# Side-chain substitutions in a minibinder against a Pseudomonas transposase-domain protein

The target was a Mu transposase C-terminal domain-containing protein from Pseudomonas, possibly a single domain of it: MTIKQAMDEELKKFMPPPPPSLEQVQRLILHKNKTTRTVQHYGIEFEGFQYNSYAFKEVTRDFLQQQVTILFNPAECAAIYAVDPRSGELIKLDCKMRDVPNVSFEVIKEIRKQYERDPQTMTGHDYHRVYASLLIKWTTDSTRRRSKISDHNRAGQKKSS

The starting design was a 63-residue minibinder: SIEEILAYVEKEIVITIKAYQKAVKEYDNSSDDEEKDKLFKKEIELFRKLEKLLVPQEVLKNQ

Modelled complex:
Amino acid sequence: MTIKQAMDEELKKFMPPPPPSLEQVQRLILHKNKTTRTVQHYGIEFEGFQYNSYAFKEVTRDFLQQQVTILFNPAECAAIYAVDPRSGELIKLDCKMRDVPNVSFEVIKEIRKQYERDPQTMTGHDYHRVYASLLIKWTTDSTRRRSKISDHNRAGQKKSS
Amino acid sequence: SIEEILAYVEKEIVITIKAYQKAVKEYDNSSDDEEKDKLFKKEIELFRKLEKLLVPQEVLKNQ
């Protein structure tokens, strides 16, 4: 029996239960992230974006200026979900700004902070470019820390190799 | 080895950042709408490649 064969057999003994599906994870996240917003003629405003969909038109017409429950995933800004006041079903609302990166709302706030002009003038392309700049900066900072750790590890490893 | 994979990923990240920055500059310097459309698509493609490279880098660093 090879070392690999022995390791494979041990992994089978400790096989975890199947992970939840993406739908189950999303349902849990949405269930924990609720708030209310006022129905506007353009849809729903949330976190500085306008959200709507074709499926939401009847709710917009019939519940204008009334509050609706929305559910959201804090990690994904591209969509939110409204609870239809009539049926209780979820209606997906898409971000109306085209080409916005599907990042967390926390990252969106940071993108807006880094933008040197009025955030209300931003296009989806502007969000992408500011986000790319943040990614490049975070990558550069992480590389500097890794290089510092690697240099320390190499000094300590001289005797072991 | 993990070190070899990490070094490869880090090299690809640097190459992708440079290509992305070049595409941004080319877009900004262009006045042709068709050229800008192509450069915008290239810019987004390179951005998505960068995103895909950052996931394995982060996983390997946490080893």

The site comprised a helical stretch of the target, from His125 to Arg146, and a loop from Arg98 to Val103. On the binder's first helix, Ile17 and Tyr20 lay against target Ile136, Tyr27 met His125, and Asp28 paired with Arg129. On its second helix, Phe40, Glu43, Ile44, Phe47 and Leu54 followed the target from His125 to Thr139.

All structures and outcomes were computational predictions, untested by experiment. Each mutant was made from, and compared with, the best design so far, termed the baseline.

## Leu54Ala + Glu58Phe

Computed binding went up with Leu54Ala + Glu58Phe, which became the baseline. Leu54 had touched target Leu135 and Thr139, while Glu58 had no stable partner. Both replacements met target Trp138, whose broad ring suits nonpolar neighbours, and binder Leu50 gained contact with target Leu135 and Ile136. Neither substitution could be credited alone.

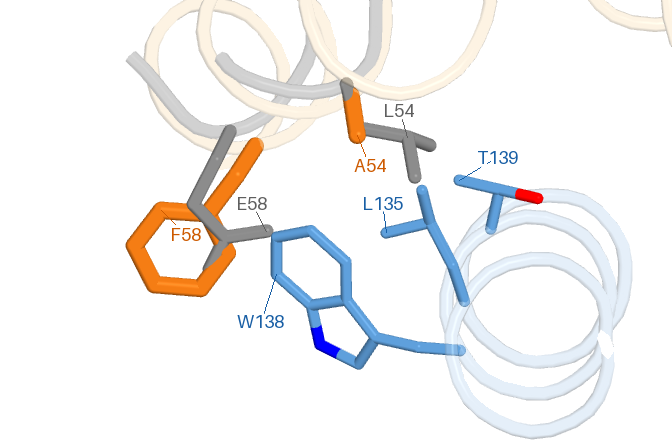
Leu54Ala + Glu58Phe near target Leu135, Trp138 and Thr139, with old side chains in gray overlaid on the new pose, new ones in orange and target residues in blue. Each close-up shows one of several predicted models, with close polar atoms joined by dashes; only those that persist from model to model count as bonds in the text.

## Leu50Ile + Lys61His

Leu50Ile + Lys61His underperformed in silico and was dropped. Leu50 had rested on target Leu135 and Ile136, and Lys61 had hydrogen-bonded to the backbone of target Ser142. Altered branching or shorter reach may have disturbed these contacts, but the mutant could not be placed reliably.

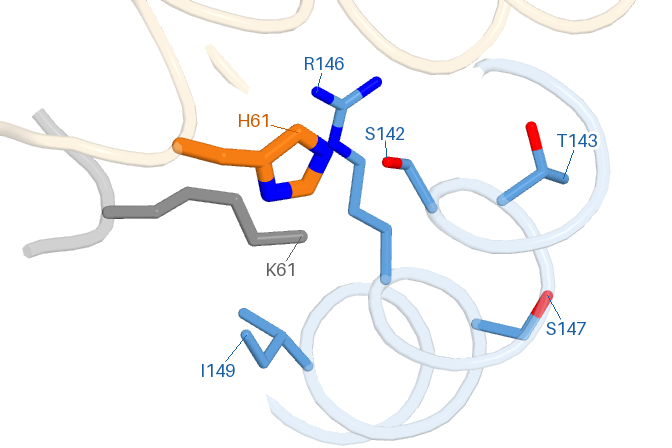
Lys61His beside target Ser142, Thr143 and Arg146.

## Ile17Lys

Ile17Lys was predicted to weaken binding greatly and was rejected. Ile17 had made a hydrophobic contact with target Ile136. No dependable complex emerged, but the cost of burying a charge against that nonpolar side chain offered a plausible explanation.

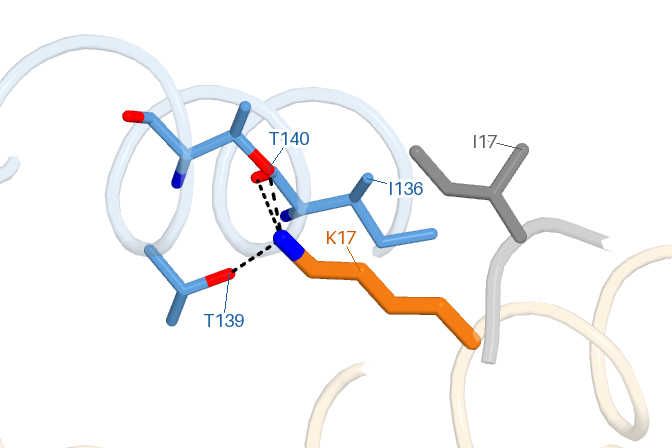
Ile17Lys with target Ile136, Thr139 and Thr140.

## Glu10Asp + Ile44Arg

With Glu10Asp + Ile44Arg, computed binding went down and the baseline stood. Glu10 had only grazed target Thr143, whereas Ile44 had lain against His128. A long, charged arginine may have fitted poorly there, although the binding mode was uncertain and neither substitution was isolated.

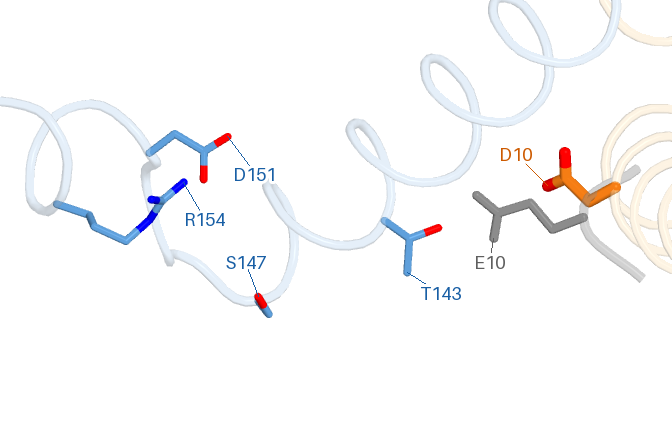
Glu10Asp with target Thr143, Ser147, Asp151 and Arg154.

## Glu10Leu + Glu43His

Glu10Leu + Glu43His underperformed severely in silico and was discarded. Unlike the peripheral Glu10, Glu43 had formed a hydrogen bond to target His125 and a salt bridge with Arg129. A mostly neutral histidine would not replace that charge pairing, making it the likelier cause, though no trustworthy structure confirmed this.

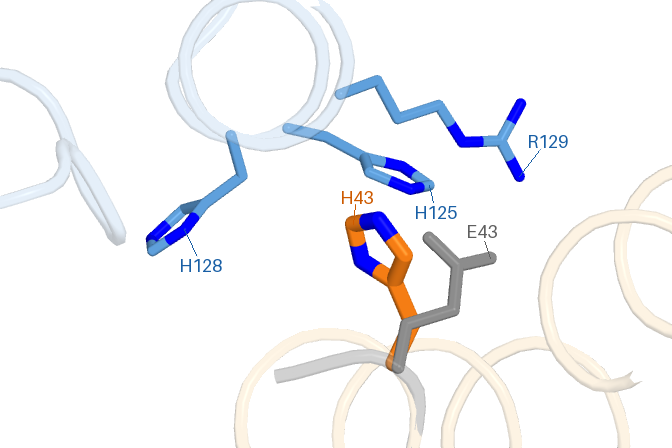
Glu43His, overlaid on the baseline pose, with target His125, His128 and Arg129.

## Tyr27Arg + Lys61Glu

Computed binding fell sharply with Tyr27Arg + Lys61Glu, and neither was retained. Tyr27 had leaned on target His125, and Lys61 had bonded to the Ser142 backbone. Arginine might be repelled by target Arg129, and glutamate cannot donate lysine's hydrogen bond, but the mutant's placement was too doubtful to distinguish these explanations.

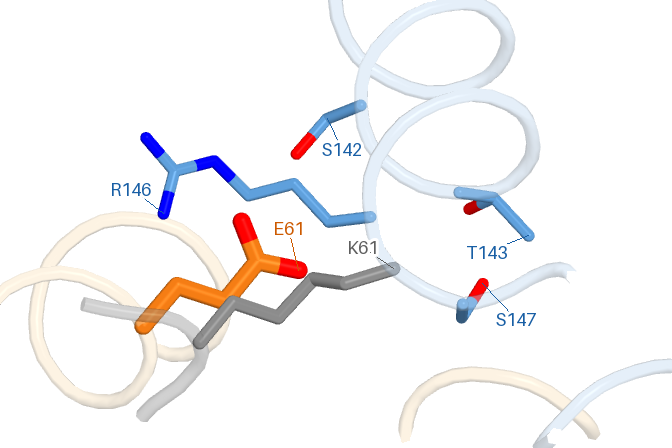
Lys61Glu, overlaid on the baseline pose, with target Ser142, Thr143 and Arg146.

## Phe47Ser + Gln57Phe

Phe47Ser + Gln57Phe was predicted to strengthen binding and became the baseline. Phe47 had covered target His128, Tyr131 and Ala132, whereas serine only brushed the surface. Phe57 traded glutamine's hydrogen bonds to target Thr143 and the Thr139 backbone for packing against Thr143.

The binder shifted, its Glu51 moving from target Leu135 to Tyr131 and its Lys61 losing the Ser142 bond. Redistributing bulk along the helix may have improved its seating, but the individual contributions were unresolved.

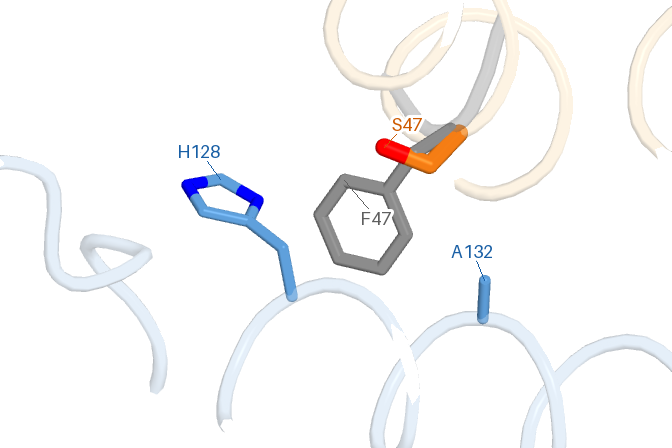
Phe47Ser near target His128 and Ala132, with the old binder overlaid on the new pose.

## Leu50Phe

Leu50Phe drove computed binding far down and was not kept. The ring preserved contact with target Leu135 and Ile136 and also reached Thr139, but the pose moved and binder Ile13 lost its own contact with that threonine. The larger side chain may have crowded a space that leucine already filled.

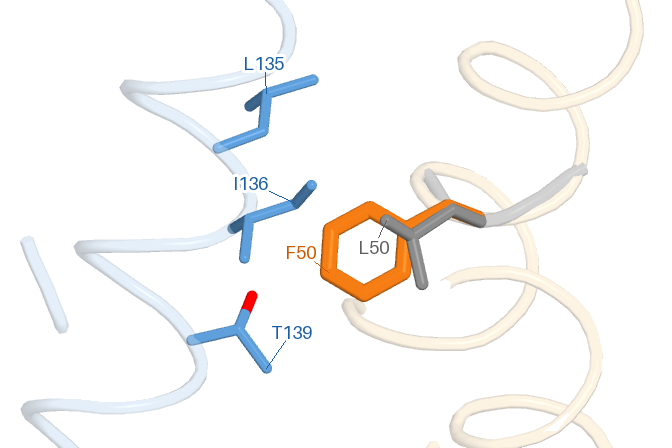
Leu50Phe near target Leu135, Ile136 and Thr139, with the old binder overlaid on the new pose.

## Ile5Gln + Tyr20Ile

Ile5Gln + Tyr20Ile underperformed by a wide margin in silico, leaving the baseline unchanged. Binder position 5 had no persistent target contact in either form. Tyr20 had spanned target Ala132 and Ile136, whereas isoleucine scarcely reached Ala132. The binder shifted and its Glu43 lost the hydrogen bond to target His125, suggesting that the ring had helped set the orientation.

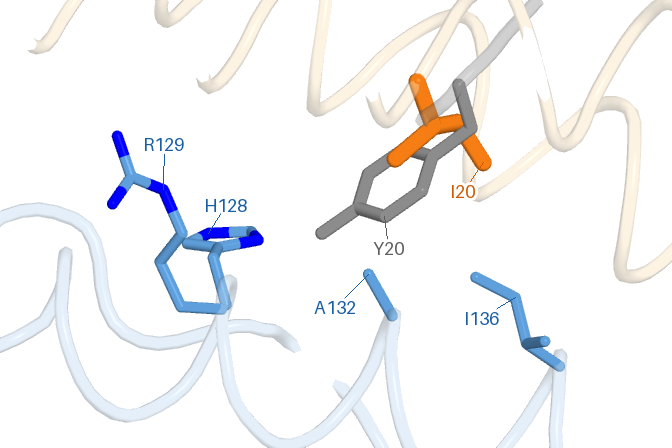
Tyr20Ile with target His128, Arg129, Ala132 and Ile136.

## Glu51Lys

The charge reversal Glu51Lys was predicted to weaken binding substantially and was set aside. Lysine still lay against target Tyr131 but lacked glutamate's hydrogen bond to it, a possible reason for the decline. Binder Ile13 also lost target Thr139, and recovery of the bond from binder Lys61 to target Ser142 did not compensate.

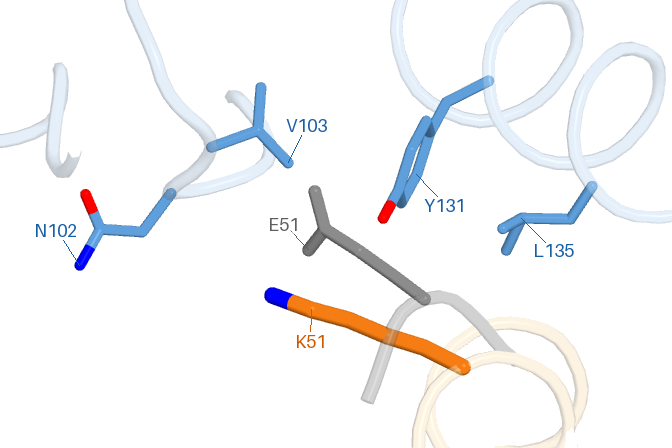
Glu51Lys with target Asn102, Val103, Tyr131 and Leu135.

## Glu10Phe + Ile44Ser

For Glu10Phe + Ile44Ser, computed binding went down steeply, and the mutant was dropped. It had no well-defined binding mode. Serine probably sacrificed isoleucine's packing against target His128, although a bulky ring near target Thr143 could also have contributed.

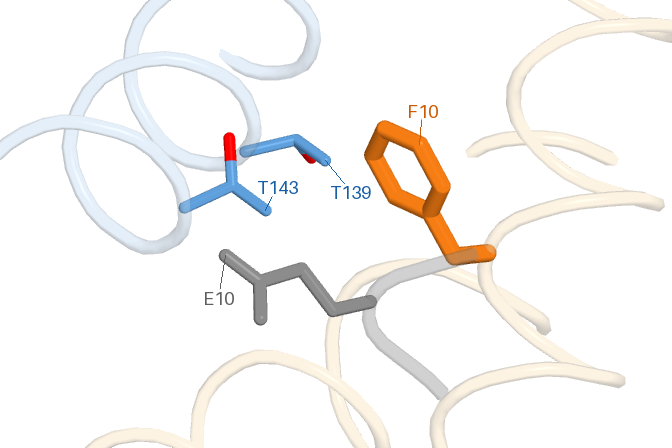
Glu10Phe beside target Thr139 and Thr143.

## Ile5Gln

Ile5Gln alone outperformed the baseline in silico and was adopted. The residue still made no lasting target contact. Elsewhere, binder Phe40 gained target His128, and binder Phe57 and Lys61 engaged target Ser142, but the contacts did not explain how position 5 brought this about. The result implicated Tyr20Ile in the earlier paired loss.

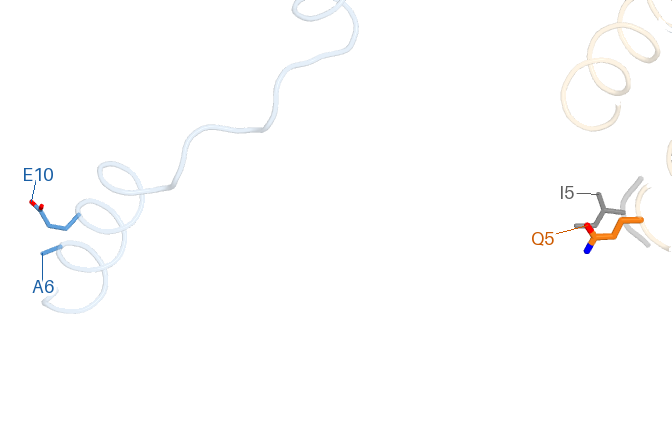
Binder Ile5Gln, shown with the target's Ala6 and Glu10.

## Tyr27Glu + Phe40Ala

Tyr27Glu + Phe40Ala was predicted to weaken binding severely and was rejected. Glu27 exchanged tyrosine's packing against target His125 for a salt bridge with Arg129. Ala40 kept target His125 but lost Asp99 and His128, which gained contacts from binder Ile44 and Ser47, respectively. Removing both rings may have left His125 too exposed.

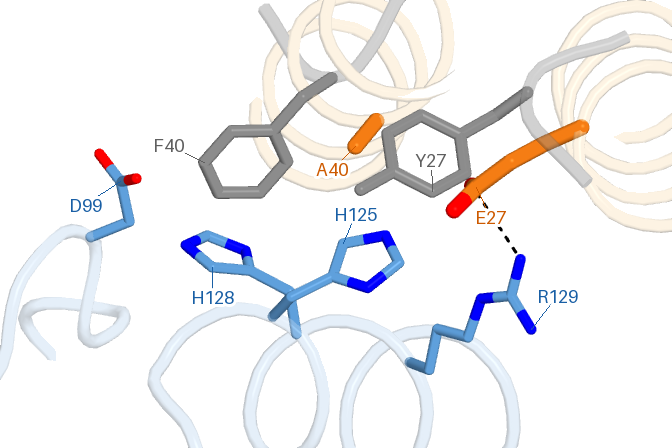
Tyr27Glu + Phe40Ala with target Asp99, His125, His128 and Arg129.

## Tyr27Glu

Tyr27Glu by itself left computed binding about level and was not carried forward. Glutamate touched and hydrogen-bonded to target His125 while pairing with Arg129. However, the binder shifted, its Glu43 losing the hydrogen bond to target His125 and its Phe57 leaving Thr139. The gains and losses apparently cancelled.

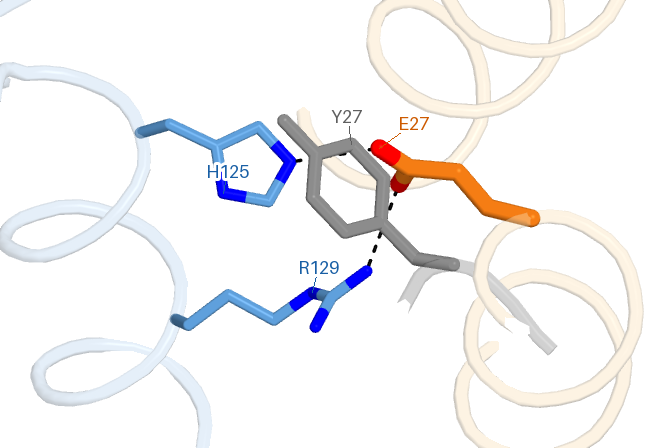
Tyr27Glu beside target His125 and Arg129.

## Leu50Phe on the Gln5 baseline

Repeated on the newer baseline, Leu50Phe underperformed heavily in silico and was again discarded. The ring once more added target Thr139 to leucine's contacts, and this time binder Phe57 lost target Ser142. A large penalty in both backgrounds supported a size limit at this position.

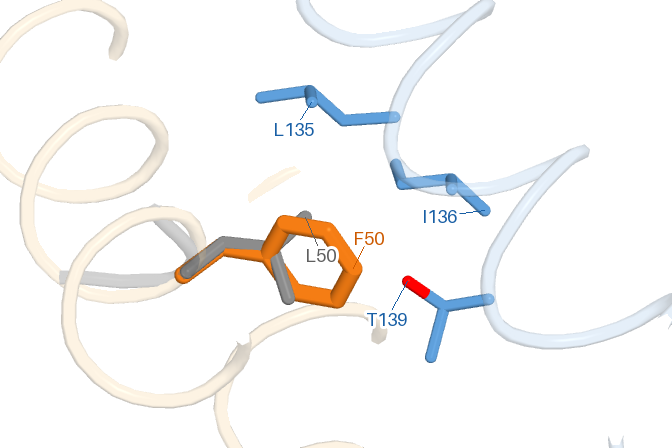
Leu50Phe with target Leu135, Ile136 and Thr139, the old binder superimposed on the new pose.

## Phe40Ala + Asn62Arg

Computed binding rose with Phe40Ala + Asn62Arg, and both were retained. Ala40 again touched only target His125, while binder Ile44 reached target Asp99 and binder Ser47 hydrogen-bonded to target His128. Position 62 had no stable partner before or after. The contrast with Tyr27Glu + Phe40Ala suggested that Phe40 was dispensable while Tyr27 remained, although a contribution from Arg62 could not be excluded.

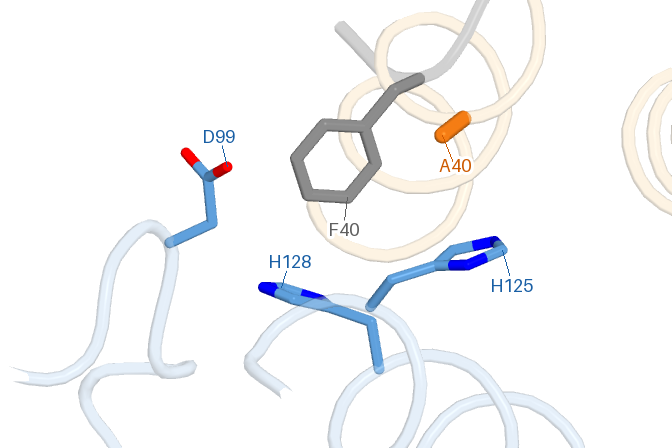
Phe40Ala with target Asp99, His125 and His128.

## Glu51His

Glu51His was predicted to strengthen binding and entered the baseline. Histidine preserved both the packing and the hydrogen bond with target Tyr131, and binder Arg48 gained hydrogen bonds to the backbone of target Asp99 and Val100. Taken with the lysine result, this suggested that bonding to the tyrosine mattered more than a negative charge.

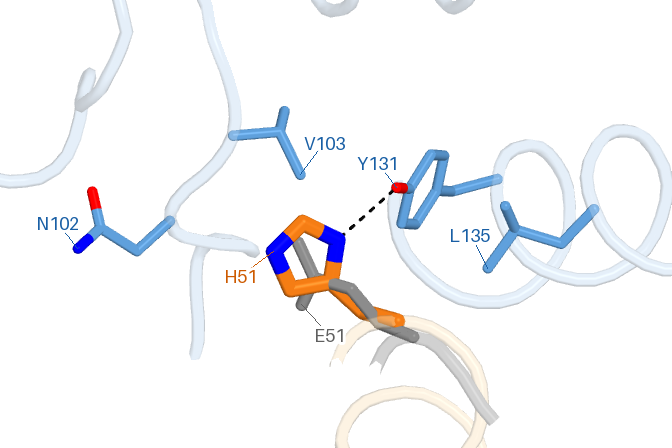
Glu51His with target Asn102, Val103, Tyr131 and Leu135.

## Ser47Thr

Ser47Thr underperformed in silico, so serine stayed. Threonine lay against target Ala132 instead of hydrogen-bonding to His128. Binder Ile44 also lost target His125, and binder Arg48 lost its bonds to the target loop. The extra methyl group probably upset a closely fitted polar arrangement.

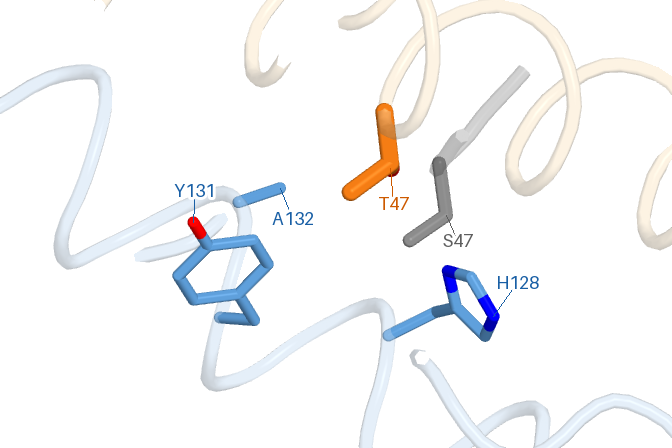
Ser47Thr with target His128, Tyr131 and Ala132.

## The final design and the target's preferences

The best design was the baseline established by Glu51His: SIEEQLAYVEKEIVITIKAYQKAVKEYDNSSDDEEKDKLAKKEIELSRKLHKLAVPFFVLKRQ

It carried Ile5Gln + Phe40Ala + Phe47Ser + Glu51His + Leu54Ala + Gln57Phe + Glu58Phe + Asn62Arg, far outperformed the starting design in silico, and had a confidently predicted interface.

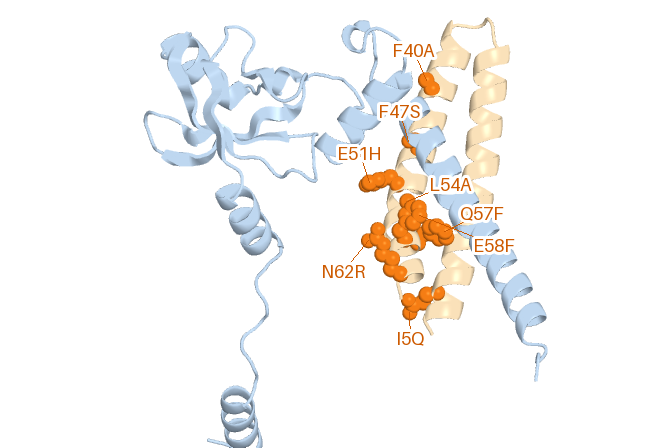
The final complex, with the target in pale blue, the binder in pale orange and side chains differing from the start as orange spheres.

The predictions favoured nonpolar cover over target Ala132, Leu135 and Ile136, supplied by binder Ile17, Tyr20 and Leu50. Further along, binder Phe57 and Phe58 covered target Trp138, Thr139 and Ser142, although each ring arrived with a second substitution.

The favoured polar contacts were specific: binder Asp28 and Glu43 opposite target Arg129, a small Ser47 bonding to target His128, His51 bonding to target Tyr131, and Arg48 reaching the target loop's backbone. Keeping a hydrophobic Ile44 and a ring at binder position 27 or 40, beside target His125, also appeared preferable, though the evidence for these and for Glu43 came from paired substitutions.

The predictions argued against lysine at binder positions 17 and 51, phenylalanine at 50, threonine in place of Ser47, and loss of the ring at 20. Overall, they favoured side chains that fitted their own patch of the target without costing their neighbours contact.